**Scientist:** How does a minibinder grip a site where greasy patches lie among charged and hydrogen-bonding side chains? The target is an Enterococcus helicase, possibly a single domain.

Target: MKKVIVQYGGVSLNRLCQQLEENQIHLNAYANQLLRHPQLSLSADKQRAACVIVPLKELGLPQGGSLTEIFAAAPSYGLTCCTLEMALHFRLSYRQLANSTGLKSQGKAPAAAITIASVPLEKTDDFPKGFYVRRIDGVDWLRGYTCDARHQFAPDDLFLFQRRDPLSERLN

Starting binder: MSFFRDRSRFYRNRSERLFLFRFFFRSLLRYYDHLKRNPKDYDLRDRRSLRDIKREYRETKREFERE

Backbone model:
């Protein structure tokens, strides 16, 4: 598991979109759809969350699993979903942590995708479940994704979760 | 392009509304152009065809031009 602090809140959608544009972060159609959704919730106050990037095999899913199985596994590891807002801020800050050495110049595949775990805005499988992030040929992407109950995420697939409750409130 | 927003969360005035509309339009244009150059770079679990994205882009462009 890789620990990441996500700072978020106190930033308007207008300003977040300006930052995405200024940082050359590209969107697919599903990400566009998520950002326009009337239920997109933004926090008025600045906040921070202790998050982890975790492969599914470290969540007790040695063969991977469906999105439902992944979300069901997380609580026993002290993890809970992020929000869509947290995904936006994570994309902006994680881009700064990404290696600027030009991975595409080495002919390598893009860095592994990281799916940001968040509660879906709609119940239908035709609407995007949330965001994931990629870097392809030097381009940073914020993308939305769909899946149905039959889709199986792989054991090495990376998810971002936040820790449930501050560590100071837990005995472990 | 049809969407509904709480005004207090997304924009407070016409300038902010126009910026967001332009941002989403430019974003969709960039994605459409990307798919033309990279027809096999489908988003994970994104099954919409290039034809569907092209149609969405054209409709969005027409709406923007009415603004």

**Colleague:** It has to cover those patches while satisfying their polar neighbours. All structures and binding effects here are computed and await experimental confirmation. Mutations are always in the binder, and each contact names the binder residue first, then its target partners.

**Scientist:** Binder L20, in the first helix, rests against L13, N14 and C17. What does L20->K do to binding?

**Colleague:** Negative, by prediction. Lysine only grazes L13 and N14, and its charge probably suits this largely nonpolar patch poorly.

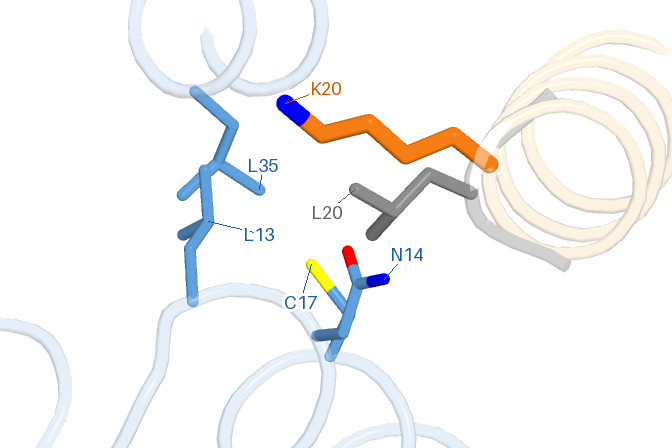
L20->K near target L13, N14, C17 and L35, with the old side chain gray, the new orange and target residues blue. Here and below, any dashes link polar atoms that lie close in one sampled model; the description keeps to bonds found in a majority of the models.

**Scientist:** Loop residue F10 touches L13 and L40, and helical F23 covers target C17, L20, E21 and L27. Should F10->I/L20->I/F23->L leave binding intact?

**Colleague:** Expect a large change for the worse. I10 loses L40, I20 loses L13, and L23 keeps only C17 and E21. Reduced hydrophobic coverage is the likely cost.

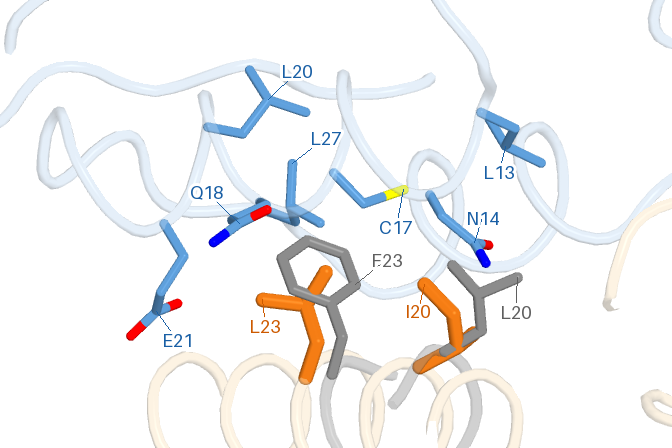
F23->L and L20->I near target L13, C17, L20 and L27.

**Scientist:** On the first helix, F19 meets N14, C17 and Q18, and F24 meets C17, N32, L35 and R36. Loop residue D46 touches Y30. What do you anticipate from F19->M/F24->K/D46->S?

**Colleague:** A steep predicted decline. The binder cannot be placed reliably, so blaming the lost rings is only a guess.

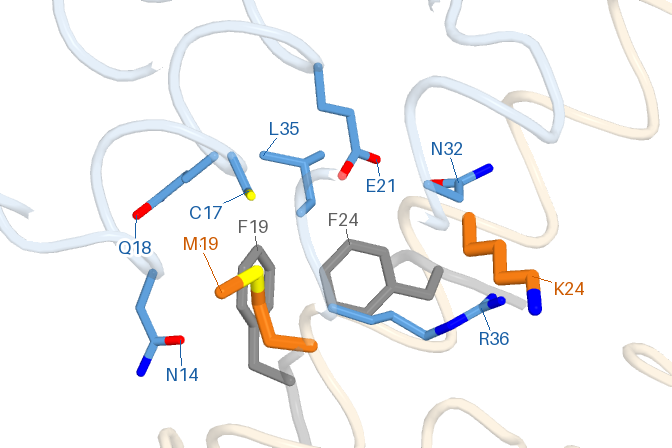
F24->K and F19->M near target C17, Q18, N32 and L35.

**Scientist:** In the loop between the helices, D41 pairs with R134 and R143, L44 grazes T146, and R48 touches A29 and Y30. Is D41->Y/L44->H/R48->N a step backward?

**Colleague:** More like standing still, in the predictions. Y41 touches G102 and hydrogen-bonds to R143, H44 meets H151, and N48 keeps Y30. These may offset the lost salt bridges. The starting design remains the incumbent.

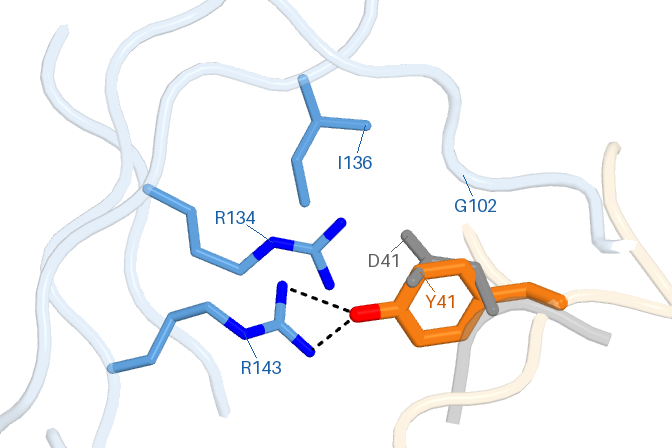
D41->Y near target G102, R134, I136 and R143.

**Scientist:** T60, in the second helix, has no lasting target contact. Would T60->V beat the incumbent?

**Colleague:** Yes, it is predicted to, and it carries forward. Valine only brushes R36, while F3 gains L13 and L28 gains N32. Replacing a hydroxyl with a methyl may improve how the helices settle.

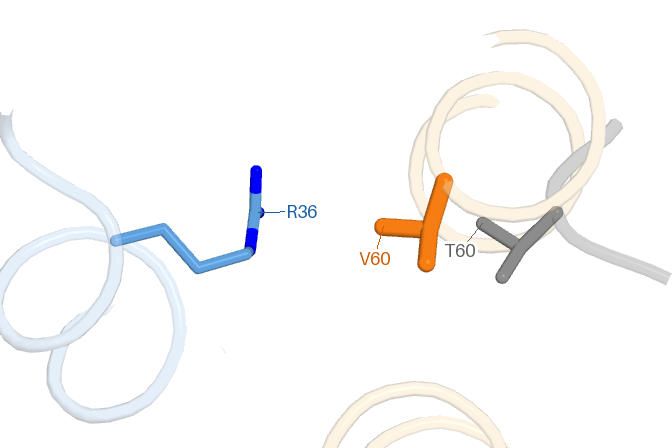
T60->V near target R36.

**Scientist:** Now F10 touches L13, L44 has no steady partner, and D46 meets Y30 and hydrogen-bonds to N28. How does F10->I/L44->G/D46->N change affinity?

**Colleague:** It lowers predicted affinity. I10 disengages and N46 keeps only Y30. Glycine may also loosen the loop, but the effects cannot be separated.

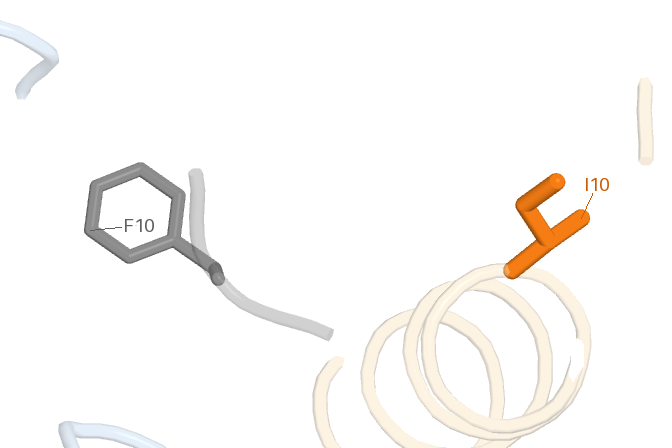
F10->I, with the old binder laid onto the new pose.

**Scientist:** Loop residue R9 hydrogen-bonds to the P38 and L40 backbones, and F24 meets N32, L35 and R36. Loop residue R45 bonds to T115 and T146 and lies against Y132, Y145 and F153. What's the effect of R9->Q/F24->V/R45->D?

**Colleague:** Negative, as modelled. Q9 lets go, V24 misses L35, and D45 keeps only a backbone bond to T146. The shorter side chains probably lack reach.

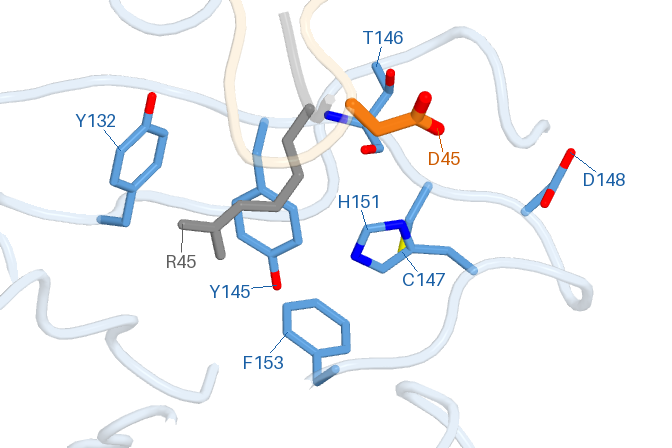
R45->D near target Y132, Y145, T146 and F153.

**Scientist:** Helical E16 touches N14 and bonds to it through the backbone, binder L20 touches C17, and R45 sits among those aromatics. Does E16->L/L20->I/R45->E preserve binding or change it?

**Colleague:** Predicted binding gets much worse. L16 loses the hydrogen bond, I20 touches only N14, and E45 only Y132. Glutamate plausibly suits aromatic faces less than arginine does, though this round doesn't isolate it.

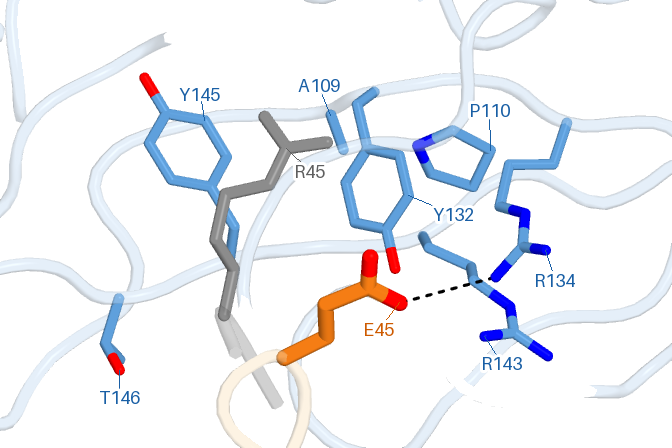
R45->E near target Y132, R143, Y145 and T146.

**Scientist:** F10 leans on L13. What would you expect from F10->L alone?

**Colleague:** A computed decline. Leucine still reaches L13, but F3 no longer does. The ring may help organize the binder's opening loop.

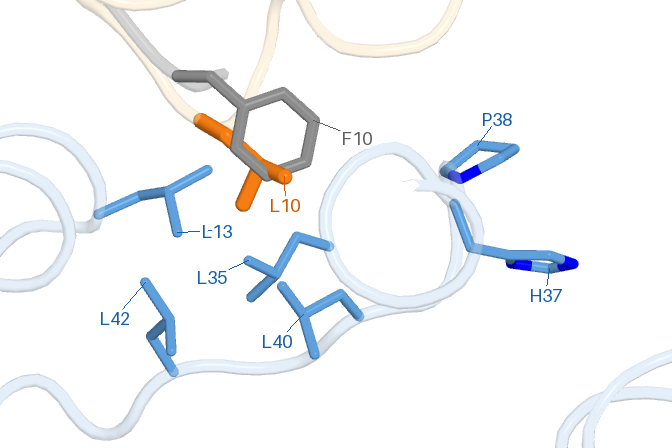
F10->L near target L13, P38, L40 and L42.

**Scientist:** With F10 on L13, F24 on N32, L35 and R36, and second-helix I53 grazing A29, is F10->L/F24->Y/I53->V a step backward?

**Colleague:** Yes, modelled binding worsens. L10 shifts to P38, V53 disengages, and Y24 bonds to the L35 backbone but loses N32. Since F10->L hurts alone, tyrosine may not be responsible.

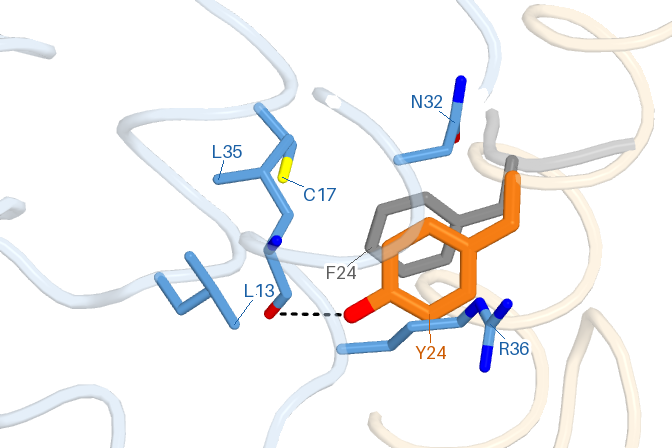
F24->Y near target N32, L35 and R36.

**Scientist:** Y31, in the first helix, contacts N28, A29 and W141. If built, would Y31->D beat the incumbent?

**Colleague:** Probably not; they're predicted to be even, so the incumbent stays. Aspartate keeps N28 and hydrogen-bonds to the A29 backbone, perhaps compensating for losing W141.

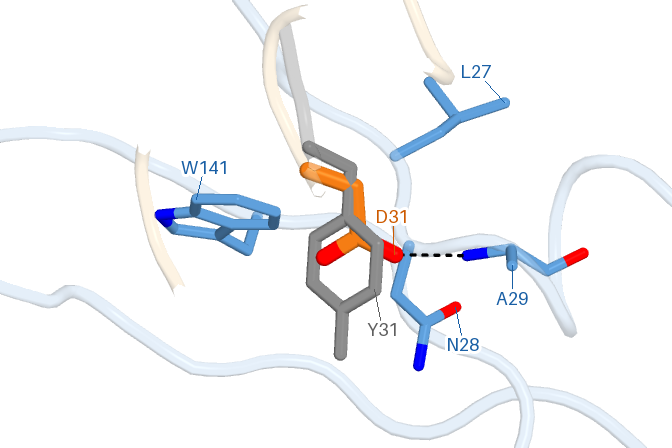
Y31->D near target N28, A29 and W141.

**Scientist:** R48 touches A29 and Y30 and bonds to Q33, while helical F25 and K54 lack steady partners. What happens to affinity with F25->Q/R48->M/K54->L?

**Colleague:** It is predicted to rise, giving a new incumbent. M48 keeps A29 and Y30, and E56 picks up Q33. Q25 and L54 stay off the target. Methionine may suit that nonpolar patch, or the other mutations may help the fold.

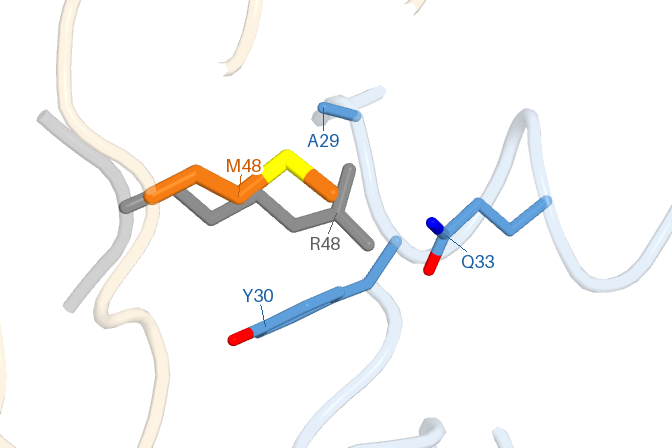
R48->M near target A29, Y30 and Q33.

**Scientist:** Second-helix D52 has no stable target contact. Your verdict on D52->E?

**Colleague:** Neutral, by prediction, and it isn't kept. Glutamate preserves the charge and also finds no partner, which probably explains it.

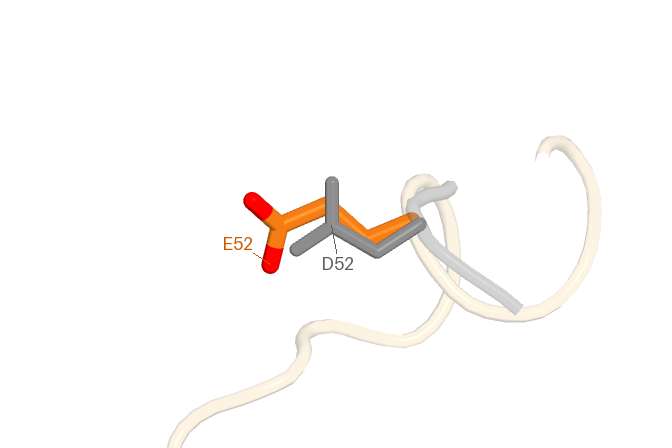
D52->E in the binder.

**Scientist:** L44 now skims H151. Should L44->F leave binding intact?

**Colleague:** Intact is the expectation. The ring meets G107 and H151, but Y31 loses A29, possibly cancelling any gain. Leucine stays.

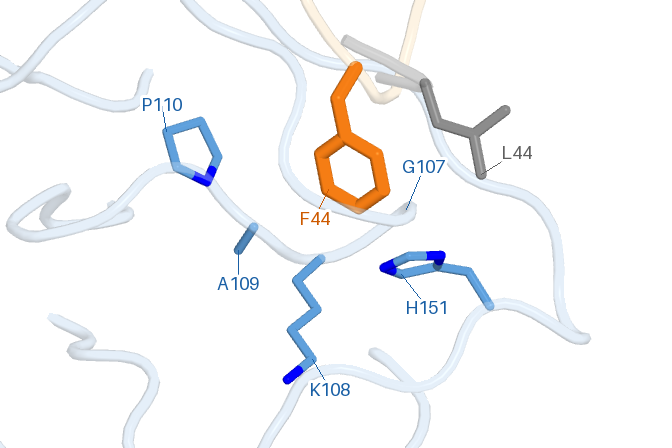
L44->F near target G107 and H151.

**Scientist:** In the opening loop, S2 brushes P38 and F3 touches L13 and R36. Helical L28 meets A29 and N32. What do you anticipate from S2->E/F3->Q/L28->F?

**Colleague:** A decline in predicted binding. F28 keeps the same partners, while E2 and Q3 hold none, suggesting that the loop loses its grip.

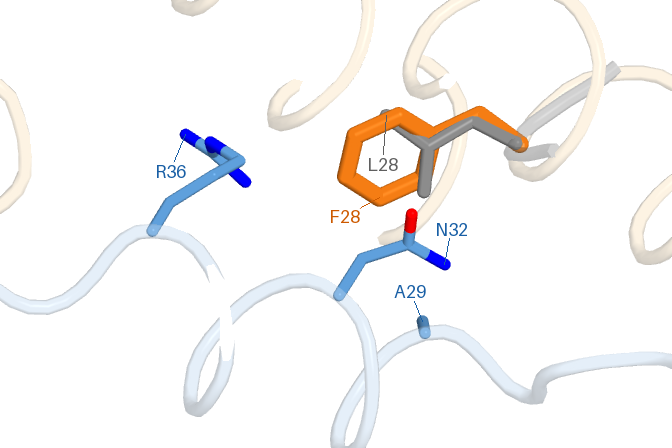
L28->F near target A29, N32 and R36.

**Scientist:** Y31 still contacts N28, A29 and W141. Loop residue K40 grazes G102 and K104, and second-helix E63 pairs with R36. Would Y31->D/K40->D/E63->D set the binder back?

**Colleague:** No, it's a predicted step forward, and all three are kept. D31 bonds to the A29 backbone, D40 grazes K104, and D63 loses the salt bridge. Reversing the charge near target K104 may help, since Y31->D alone is neutral in its earlier round, but the contacts don't settle it.

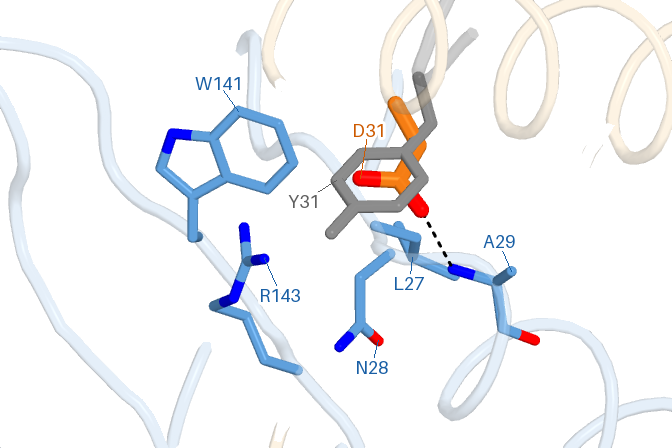
Y31->D near target N28, A29, W141 and R143.

**Scientist:** Loop residue R7 has no steady partner, E16 bonds to N14, and F23 covers target C17, L20, E21 and L27. Would R7->N/E16->Y/F23->M outdo the incumbent?

**Colleague:** It is expected to fall short. N7 stays unengaged, Y16 touches N14 without the hydrogen bond, and M23 misses target L20. Either loss could matter.

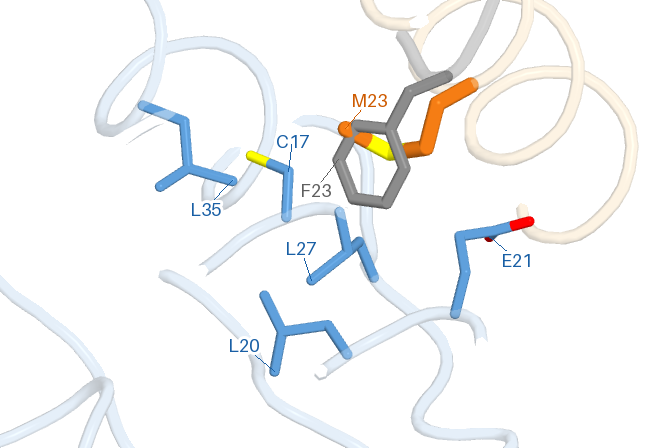
F23->M near target C17, L20, E21 and L27.

**Scientist:** Binder L20 touches C17, helical H34 meets I136 and W141, and loop residue D43 skims A109, P110 and Y132. How does L20->Y/H34->R/D43->E affect affinity?

**Colleague:** Computed affinity falls sharply. Y20 only grazes N14 and R36, R34 loses I136, and E43 moves to S105. F3 also loses L13 and R36, so tyrosine may be crowding that region, though its share is uncertain.

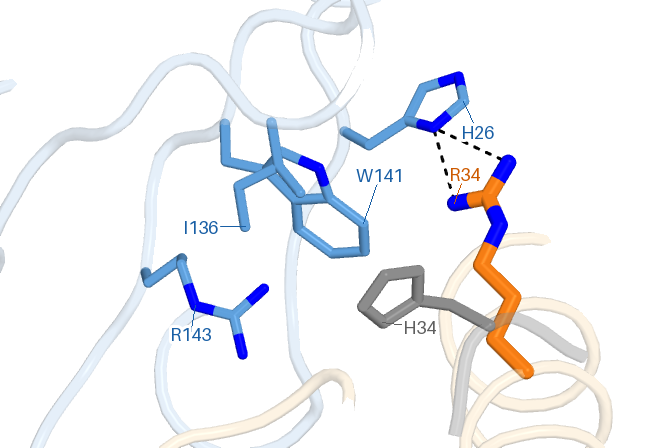
H34->R near target I136 and W141.

**Scientist:** Which design is best overall?

**Colleague:** The one carrying F25->Q/Y31->D/K40->D/R48->M/K54->L/T60->V/E63->D. It is predicted to bind far better than the start, with a confidently modelled interface.

Final binder: MSFFRDRSRFYRNRSERLFLFRFFQRSLLRDYDHLKRNPDDYDLRDRMSLRDILREYREVKRDFERE

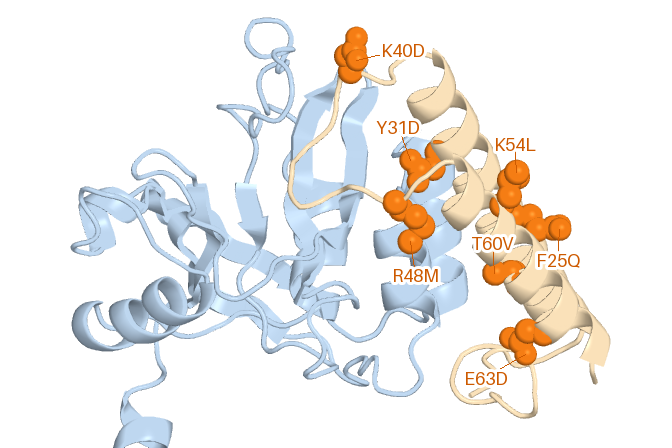
The final complex, with the target pale blue, the binder pale orange and mutated side chains as orange spheres.

**Scientist:** So what does this target want?

**Colleague:** The predictions favor a hydrophobic helix face, with binder F19, L20, F23 and F24 covering the target around C17, L27 and L35. They also favor rings at binder positions 3 and 10 beside target L13, and arginine at 45 against target Y145 and F153. Polar contacts border these, including E16 with N14 and R26 with E21.

Binder position 60 prefers valine to threonine, 31 accepts tyrosine or aspartate, and 48 accommodates methionine. Avoid lysine at 20 and smaller aliphatic residues at 10. Replacing F3, F23 or F24, or making R45 acidic, also looks unfavorable, although that evidence comes only from combined mutations.